Engineer: The target is the ribonuclease P protein component from Daejeonella sp.

Target sequence: MNSLKKEERLCNIKLIEKLYHSGSSFLVYPFRIIWHSSEAISEFPVQILISVPKKKFKRAVDRNLLKRRIREIYRTQKAENLFPFLNERSEKIVLGINYIGNEIAEYVSMEKKFNTAMLRLKKNISEQTCSKSL

Starting binder: NSEEALYIVVAIYGFLKNFMPDEEDEEEIKDFIEKIKGKSKKELRKAFKKLLKEYTGDDDIDDDDDQ

A model of the two together, with the target as the first chain:
Amino acid sequence: MNSLKKEERLCNIKLIEKLYHSGSSFLVYPFRIIWHSSEAISEFPVQILISVPKKKFKRAVDRNLLKRRIREIYRTQKAENLFPFLNERSEKIVLGINYIGNEIAEYVSMEKKFNTAMLRLKKNISEQTCSKSL
Amino acid sequence: NSEEALYIVVAIYGFLKNFMPDEEDEEEIKDFIEKIKGKSKKELRKAFKKLLKEYTGDDDIDDDDDQ
Repeated sequence: MNSLKKEERLCNIKLIEKLYHSGSSFLVYPFRIIWHSSEAISEFPVQILISVPKKKFKRAVDRNLLKRRIREIYRTQKAENLFPFLNERSEKIVLGINYIGNEIAEYVSMEKKFNTAMLRLKKNISEQTCSKSL
Repeated sequence: NSEEALYIVVAIYGFLKNFMPDEEDEEEIKDFIEKIKGKSKKELRKAFKKLLKEYTGDDDIDDDDDQ
């Protein structure tokens, strides 16, 4: 469950278009999070896309390092926190993790900021669902 | 049709804007958007897939409508 399966990766171009056209976003530096409620076709409650800008990180090794770190941080945090939250609510989301830092941050710093971003994500999901219930 | 093409243009704009938090970078995005306005849905989707491959490393992005 803490591995990142192919079915957890966001691969559908129309869902990606909808995510970036209409998704809700917020900033927890060095991450910008964008998300959208969706009926995912996978058994997992999240389909994720991890993006690192080529303009700021021209070397592939640097982009791959950042993507690998973000995947690992997400892999370890999803099972403990995000998945139980979503499964209890019978909710599925499409999630974009966009690295917007100007440099490669320290792993521990990225881990702390990512955890903050996931807490804020859960709060935003709760607020949106509560609004609809009224 | 032109509504679907516009939807994709807005999606590409949203994608690029997520990485460019300052106002100077926004002008670069707007210039790029002006260059791709008027392209067909197919051309825009192809361009977006290419952009996504560059940012994510994923080349298995697909279109459910073609299945």

Analyst: All structures and binding outcomes here are computed estimates, untested by experiment.

Engineer: What does G14Y+F19E+L52M+T56V do to the starting binder's predicted binding?

Analyst: Decline, and a large one, with no reliable pose. Binder Phe19 originally rests on target Ser51, Pro53 and Asn98. Burying a charge there could be costly, as could crowding target Tyr20 with a ring in place of glycine.

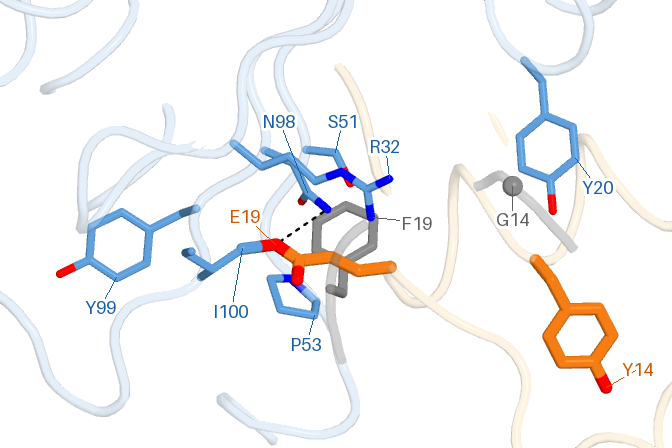
F19E and G14Y near target Tyr20, Ser51, Pro53 and Asn98, with old side chains gray, new ones orange and target residues blue. In every panel, a dashed line is a polar contact in that particular model; some don't hold up in repeat predictions, and the text doesn't count them.

Engineer: My colleague thinks A11Q+F15W binds more poorly. Is that so?

Analyst: The predictions agree: far more poorly, with no dependable pose. Binder Ala11 fits against target Glu17 and His21, and Phe15 against target Tyr20 and Ser51. This helix face may lack room for larger side chains.

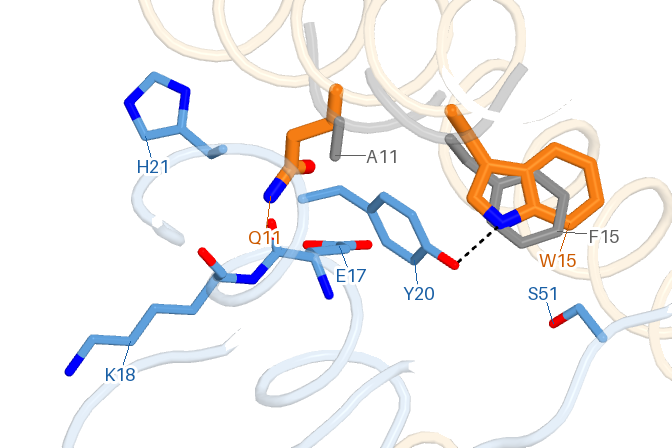
A11Q and F15W beside target Glu17, Tyr20, His21 and Ser51.

Engineer: Is M20Y+D64P harmful or helpful?

Analyst: Helpful, by prediction, so it becomes the working design. Binder Met20 only grazes target Lys55, whereas tyrosine packs against Pro53 and Lys55, surfaces that suit a flat ring. Binder Pro64 trades a hydrogen bond to target Asn12 for packing on Asn12 and Lys14. Either substitution could be responsible.

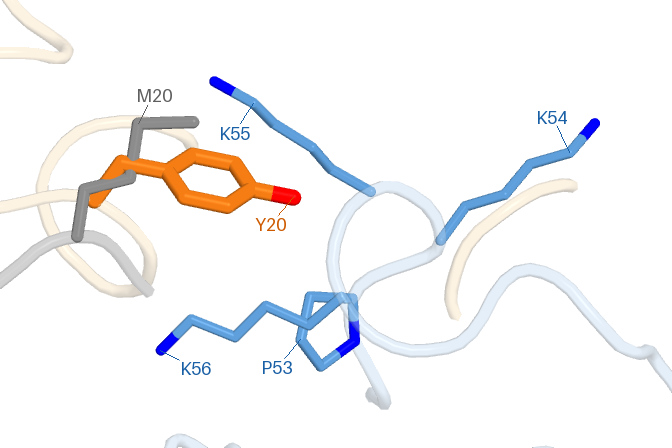
M20Y beside target Pro53, Lys54, Lys55 and Lys56.

Engineer: Which binds more strongly, Y7D+P21A+T56D+D62Y or the working design?

Analyst: The working design, in the models. Binder Tyr7 covers target Glu17, Lys18 and His21, while aspartate reaches only His21. Binder Asp56 keeps the backbone hydrogen bond to target Lys67 but leaves Ser51. The lost packing may outweigh what binder Tyr62 adds on target Cys11 and Asn12.

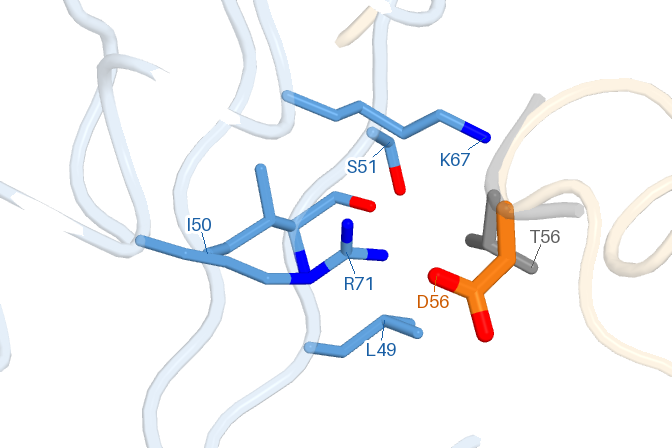
T56D near target Leu49, Ser51 and Lys67.

Engineer: Is Y7S+Y20W+D25E+I61E a poorer binder?

Analyst: Yes, it is predicted to be far poorer. Binder Ser7 gives up most of the ring's contact, and Trp20 shifts from target Pro53 toward Lys56. Binder Glu61 abandons target Cys11, Ile13 and Ile16, a greasy patch ill suited to a charge, and nearby salt bridges to target Arg9 vanish.

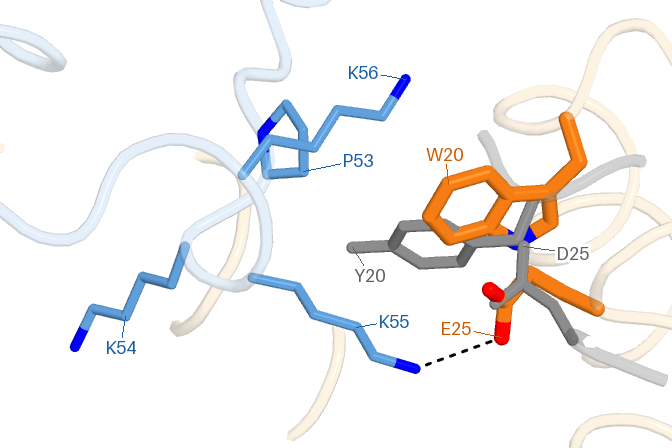
Y20W and D25E near target Pro53, Lys55 and Lys56.

Engineer: Would switching to G14I+F15I+R45D+Y55T improve our hit?

Analyst: No, it is a major predicted setback, without a credible pose. Binder Arg45 normally pairs with target Glu17, which aspartate would probably repel. The binder also loses the rings that meet target Tyr20 and Pro53.

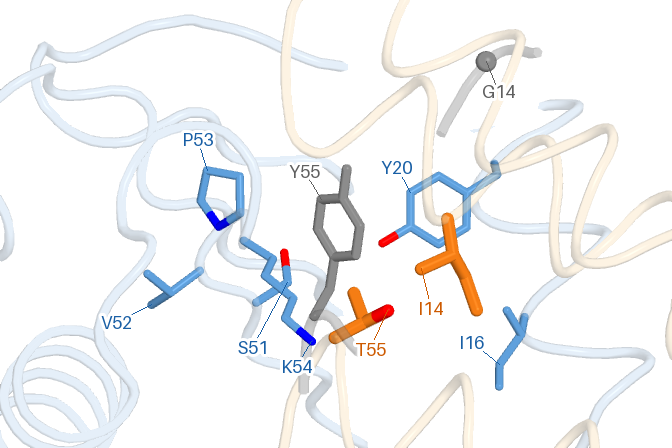
Y55T and G14I near target Tyr20, Val52 and Pro53.

Engineer: Give me a word for Y7F+A11L+F15S+L52I.

Analyst: Decline, steep in the predictions, and no pose is trustworthy. Leucine may overfill binder Ala11's place against target Glu17 and His21, while serine removes the ring lying on target Tyr20. The individual effects cannot be separated.

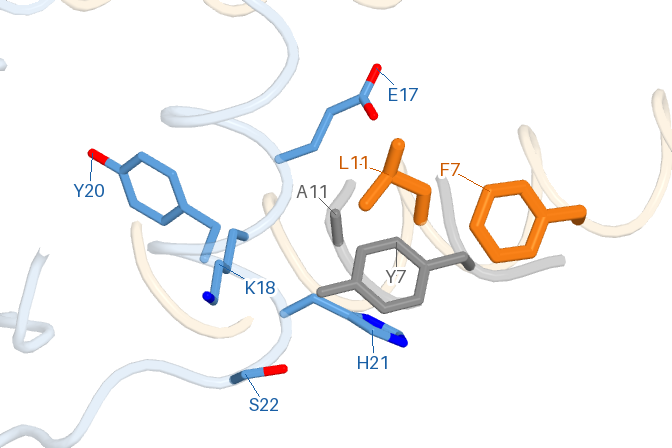
A11L and Y7F beside target Glu17, Lys18 and His21.

Engineer: Is my colleague right that F48N+L52R weakens binding?

Analyst: Yes, the modelled loss is large. Binder Phe48 covers target Ile13, Ile16 and Glu17; asparagine offers only a hydrogen bond to Glu17. Binder Arg52 still touches target Ile16, but brings a charge where leucine was nonpolar. That patch seems to need hydrophobic cover.

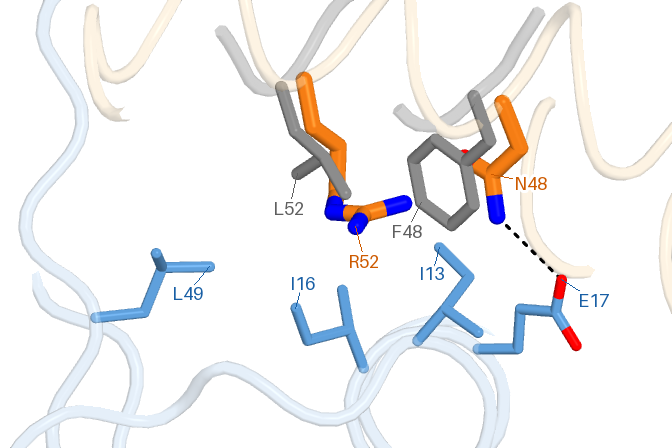
F48N and L52R near target Ile13, Ile16 and Glu17.

Engineer: Does Y7N+I8K+L52Y+D63M help or harm?

Analyst: It is predicted to harm greatly, and yields no convincing pose. Binder Tyr7 and Ile8 lose the hydrophobic side chains that lie along target Glu17, and tyrosine may be too bulky for binder Leu52's seat on target Ile16.

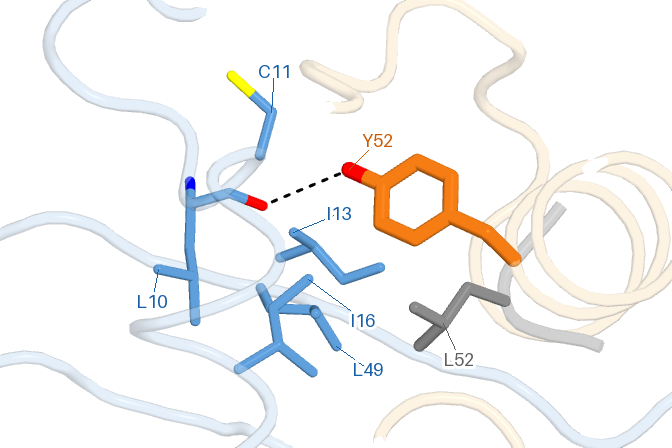
L52Y near target Ile13, Ile16 and Leu49.

Engineer: Rank Y7F+F19L+E27K+P64D against the working design.

Analyst: They look equivalent in the models, so the working design stays. Binder Phe7 retains tyrosine's contacts, suggesting the hydroxyl is dispensable. Binder Leu19 adds target Val52 to its neighbours, while Asp64 loses proline's packing. Binder position 27 has no lasting contact either way.

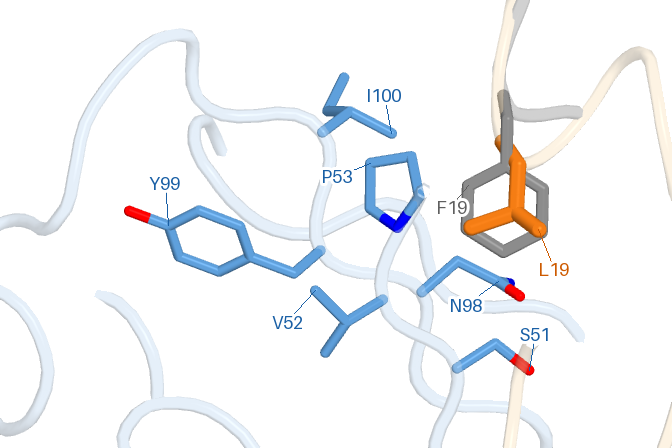
F19L beside target Ser51, Val52, Pro53 and Asn98.

Engineer: Does I8A+R45K make a poorer binder?

Analyst: Yes, by prediction. Binder Ala8 scarcely reaches target Glu17. Binder Arg45 packs on target Ile13, Lys14 and Glu17 and forms a salt bridge with Glu17; lysine loses all that and sits near the like-charged Lys14. Positive charge alone seems insufficient.

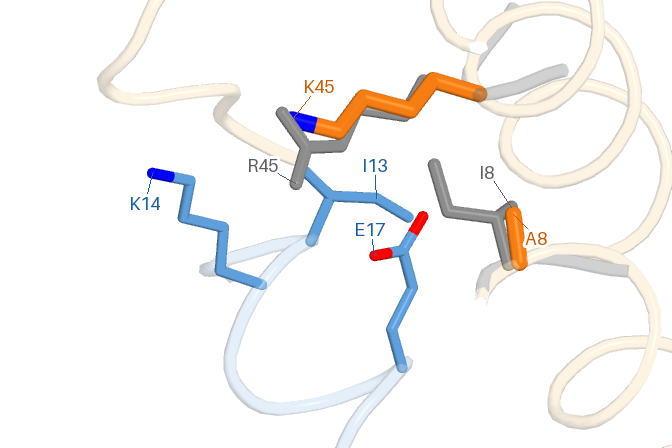
R45K and I8A near target Ile13, Lys14 and Glu17.

Engineer: Would adopting G14W+R45E+D60W+D65E be an improvement?

Analyst: No, a large setback is expected. Binder Glu45 faces target Glu17 with the same charge, and Glu65 loses the salt bridge to target Lys14. Binder Trp60 swaps its salt bridge with target Arg9 for packing on Arg9 and Leu49, while neighbouring Ile61 comes off target Ile13 and Ile16.

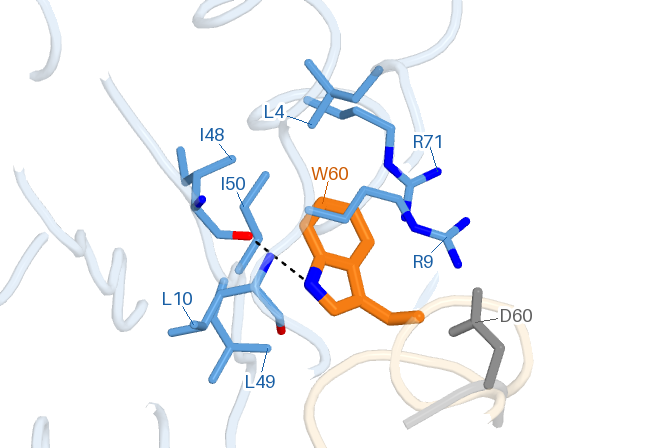
D60W near target Arg9, Leu10 and Leu49, with the old binder laid onto the new pose.

Engineer: What is the binding effect of D25Y+E28G+D60E+D62G?

Analyst: Negligible, as modelled. Binder positions 25 and 28 lose their salt bridges to target Lys55, which may be too exposed to matter much. Binder Glu60 still pairs with target Arg9, and Gly62 keeps its hydrogen bonds to target Cys11 and Ile13, since they run from backbone to backbone.

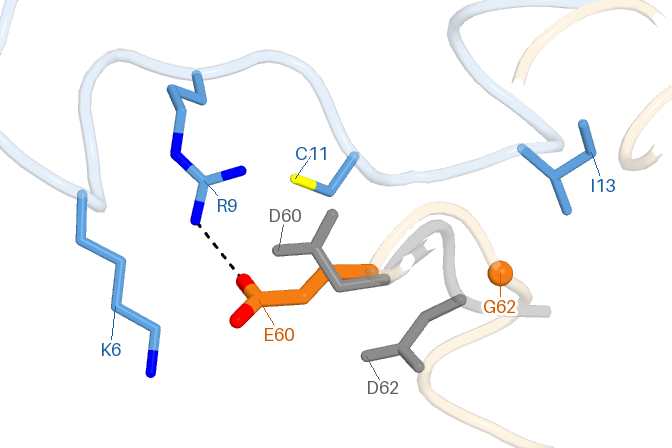
D62G and D60E near target Arg9, Cys11 and Ile13.

Engineer: My colleague expects F19L+E34D+Y55H+D62E to bind more poorly. Your view?

Analyst: No, it is predicted to bind more strongly, and all these substitutions join the working design. Binder Leu19 adds target Val52, and His55 adds target Lys54 while keeping its backbone bond to Val52. Binder Asn18 and Tyr20 gain hydrogen bonds to target Arg32 and the Lys54 backbone. Those bonds also appeared in the earlier, neutral F19L trial, so His55 may contribute, but nothing isolates it.

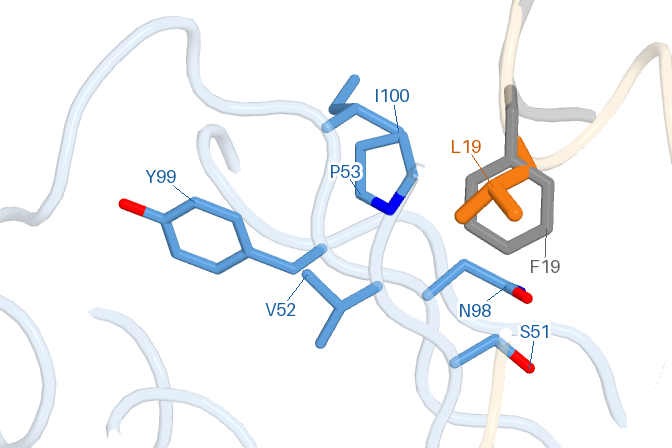
F19L against target Ser51, Val52, Pro53 and Asn98.

Engineer: Is V10T+N18A helpful or harmful?

Analyst: Neither, the predictions suggest. Binder Thr10, shaped like valine, still meets target His21. Binder Ala18 stays on target Tyr20 but loses Arg32, so that hydrogen bond appears expendable.

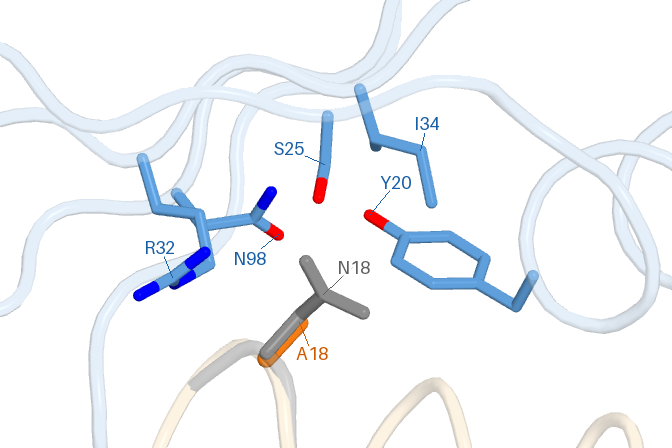
N18A near target Tyr20 and Arg32.

Engineer: Which ranks higher, I8H+F48N or the working design?

Analyst: The working design, by a wide computed margin. Binder His8 replaces packing on target Glu17 with a hydrogen bond, and Asn48 merely brushes target Ile13 and Glu17. Both trials containing F48N fare badly, which points to the ring, though it never changes alone.

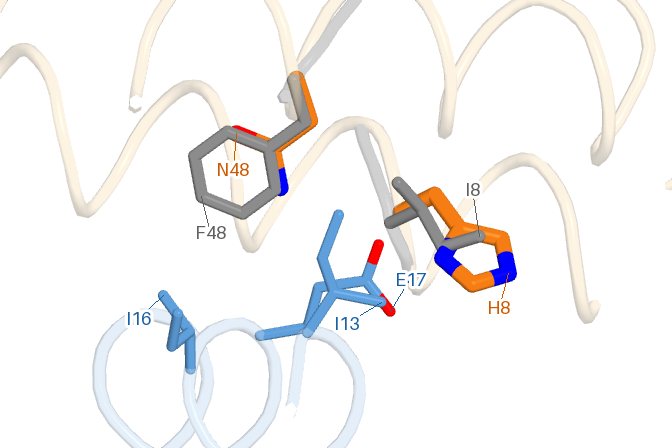
F48N and I8H near target Ile13, Ile16 and Glu17.

Engineer: Is I61F+P64D a poorer binder?

Analyst: No, it is predicted to be equivalent. Binder Phe61 keeps target Cys11 and Ile16 and exchanges Ile13 for Leu49, preserving hydrophobic cover. Losing binder Pro64's packing is again tolerated, hinting that binder Tyr20 drove their earlier joint gain.

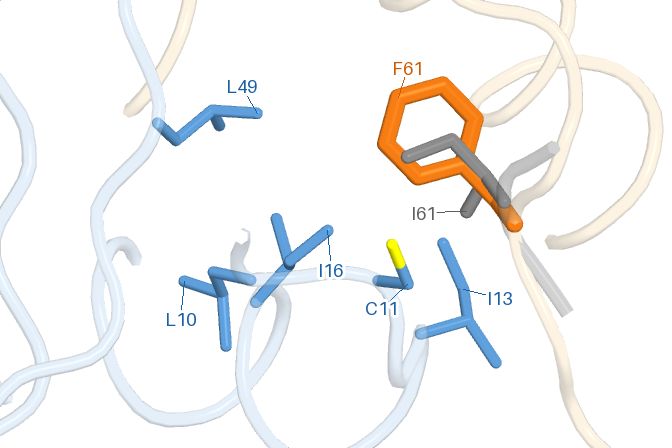
I61F near target Cys11, Ile13, Ile16 and Leu49.

Engineer: Would swapping to L19V+E62W improve things?

Analyst: No, it is a lateral move in the models. Binder Val19 keeps target Pro53 and Asn98 but loses Ser51 and Val52. Binder Trp62 retains the backbone bonds and adds packing on target Cys11 and Asn12. The effects may be small or may cancel.

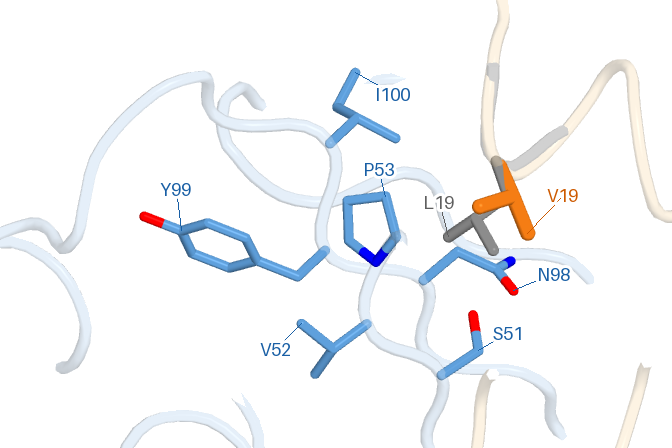
L19V near target Ser51, Val52, Pro53 and Asn98.

Engineer: And a word for D25S+E28D?

Analyst: Neutral, by prediction. Binder Ser25 drops its salt bridge to target Lys55, while Asp28 keeps one, again suggesting these pairings contribute little.

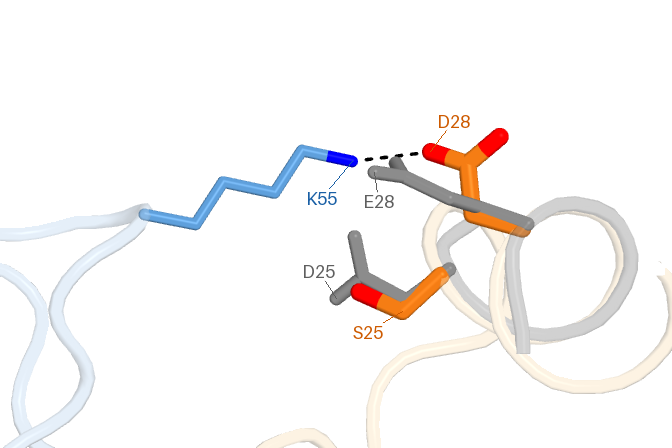
E28D and D25S beside target Lys55.

Engineer: Which design is best overall?

Analyst: The one carrying F19L+M20Y+E34D+Y55H+D62E+D64P. It has a confident modelled interface and is predicted to bind far better than the start.

Final sequence: NSEEALYIVVAIYGFLKNLYPDEEDEEEIKDFIDKIKGKSKKELRKAFKKLLKEHTGDDDIEDPDDQ

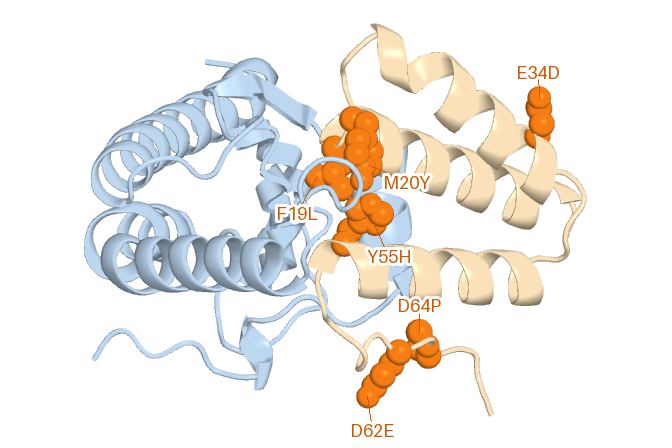
The final complex, with the target pale blue, the binder pale orange and side chains that differ from the start as orange spheres.

Engineer: What does this target want from a binder?

Analyst: The predictions favor hydrophobic cover over target Ile13 and Ile16, from binder Phe48, Leu52 and isoleucine or phenylalanine at 61, with binder Arg45 pairing with target Glu17. Along the binder's first helix, they favor a ring at 7, Ile8, small residues at 11 and 14, and Phe15. Around target Pro53, they favor a nonpolar binder residue at 19, tyrosine at 20 and a ring such as histidine at 55. Binder position 62 works through its backbone and accepts varied side chains, while the acids facing target Lys55 seem optional.

They disfavor polar or charged replacements over the isoleucine patch, acids at binder position 45, and extra bulk against target Tyr20 and His21. Since the substitutions all come in groups, these single-position preferences remain inferences.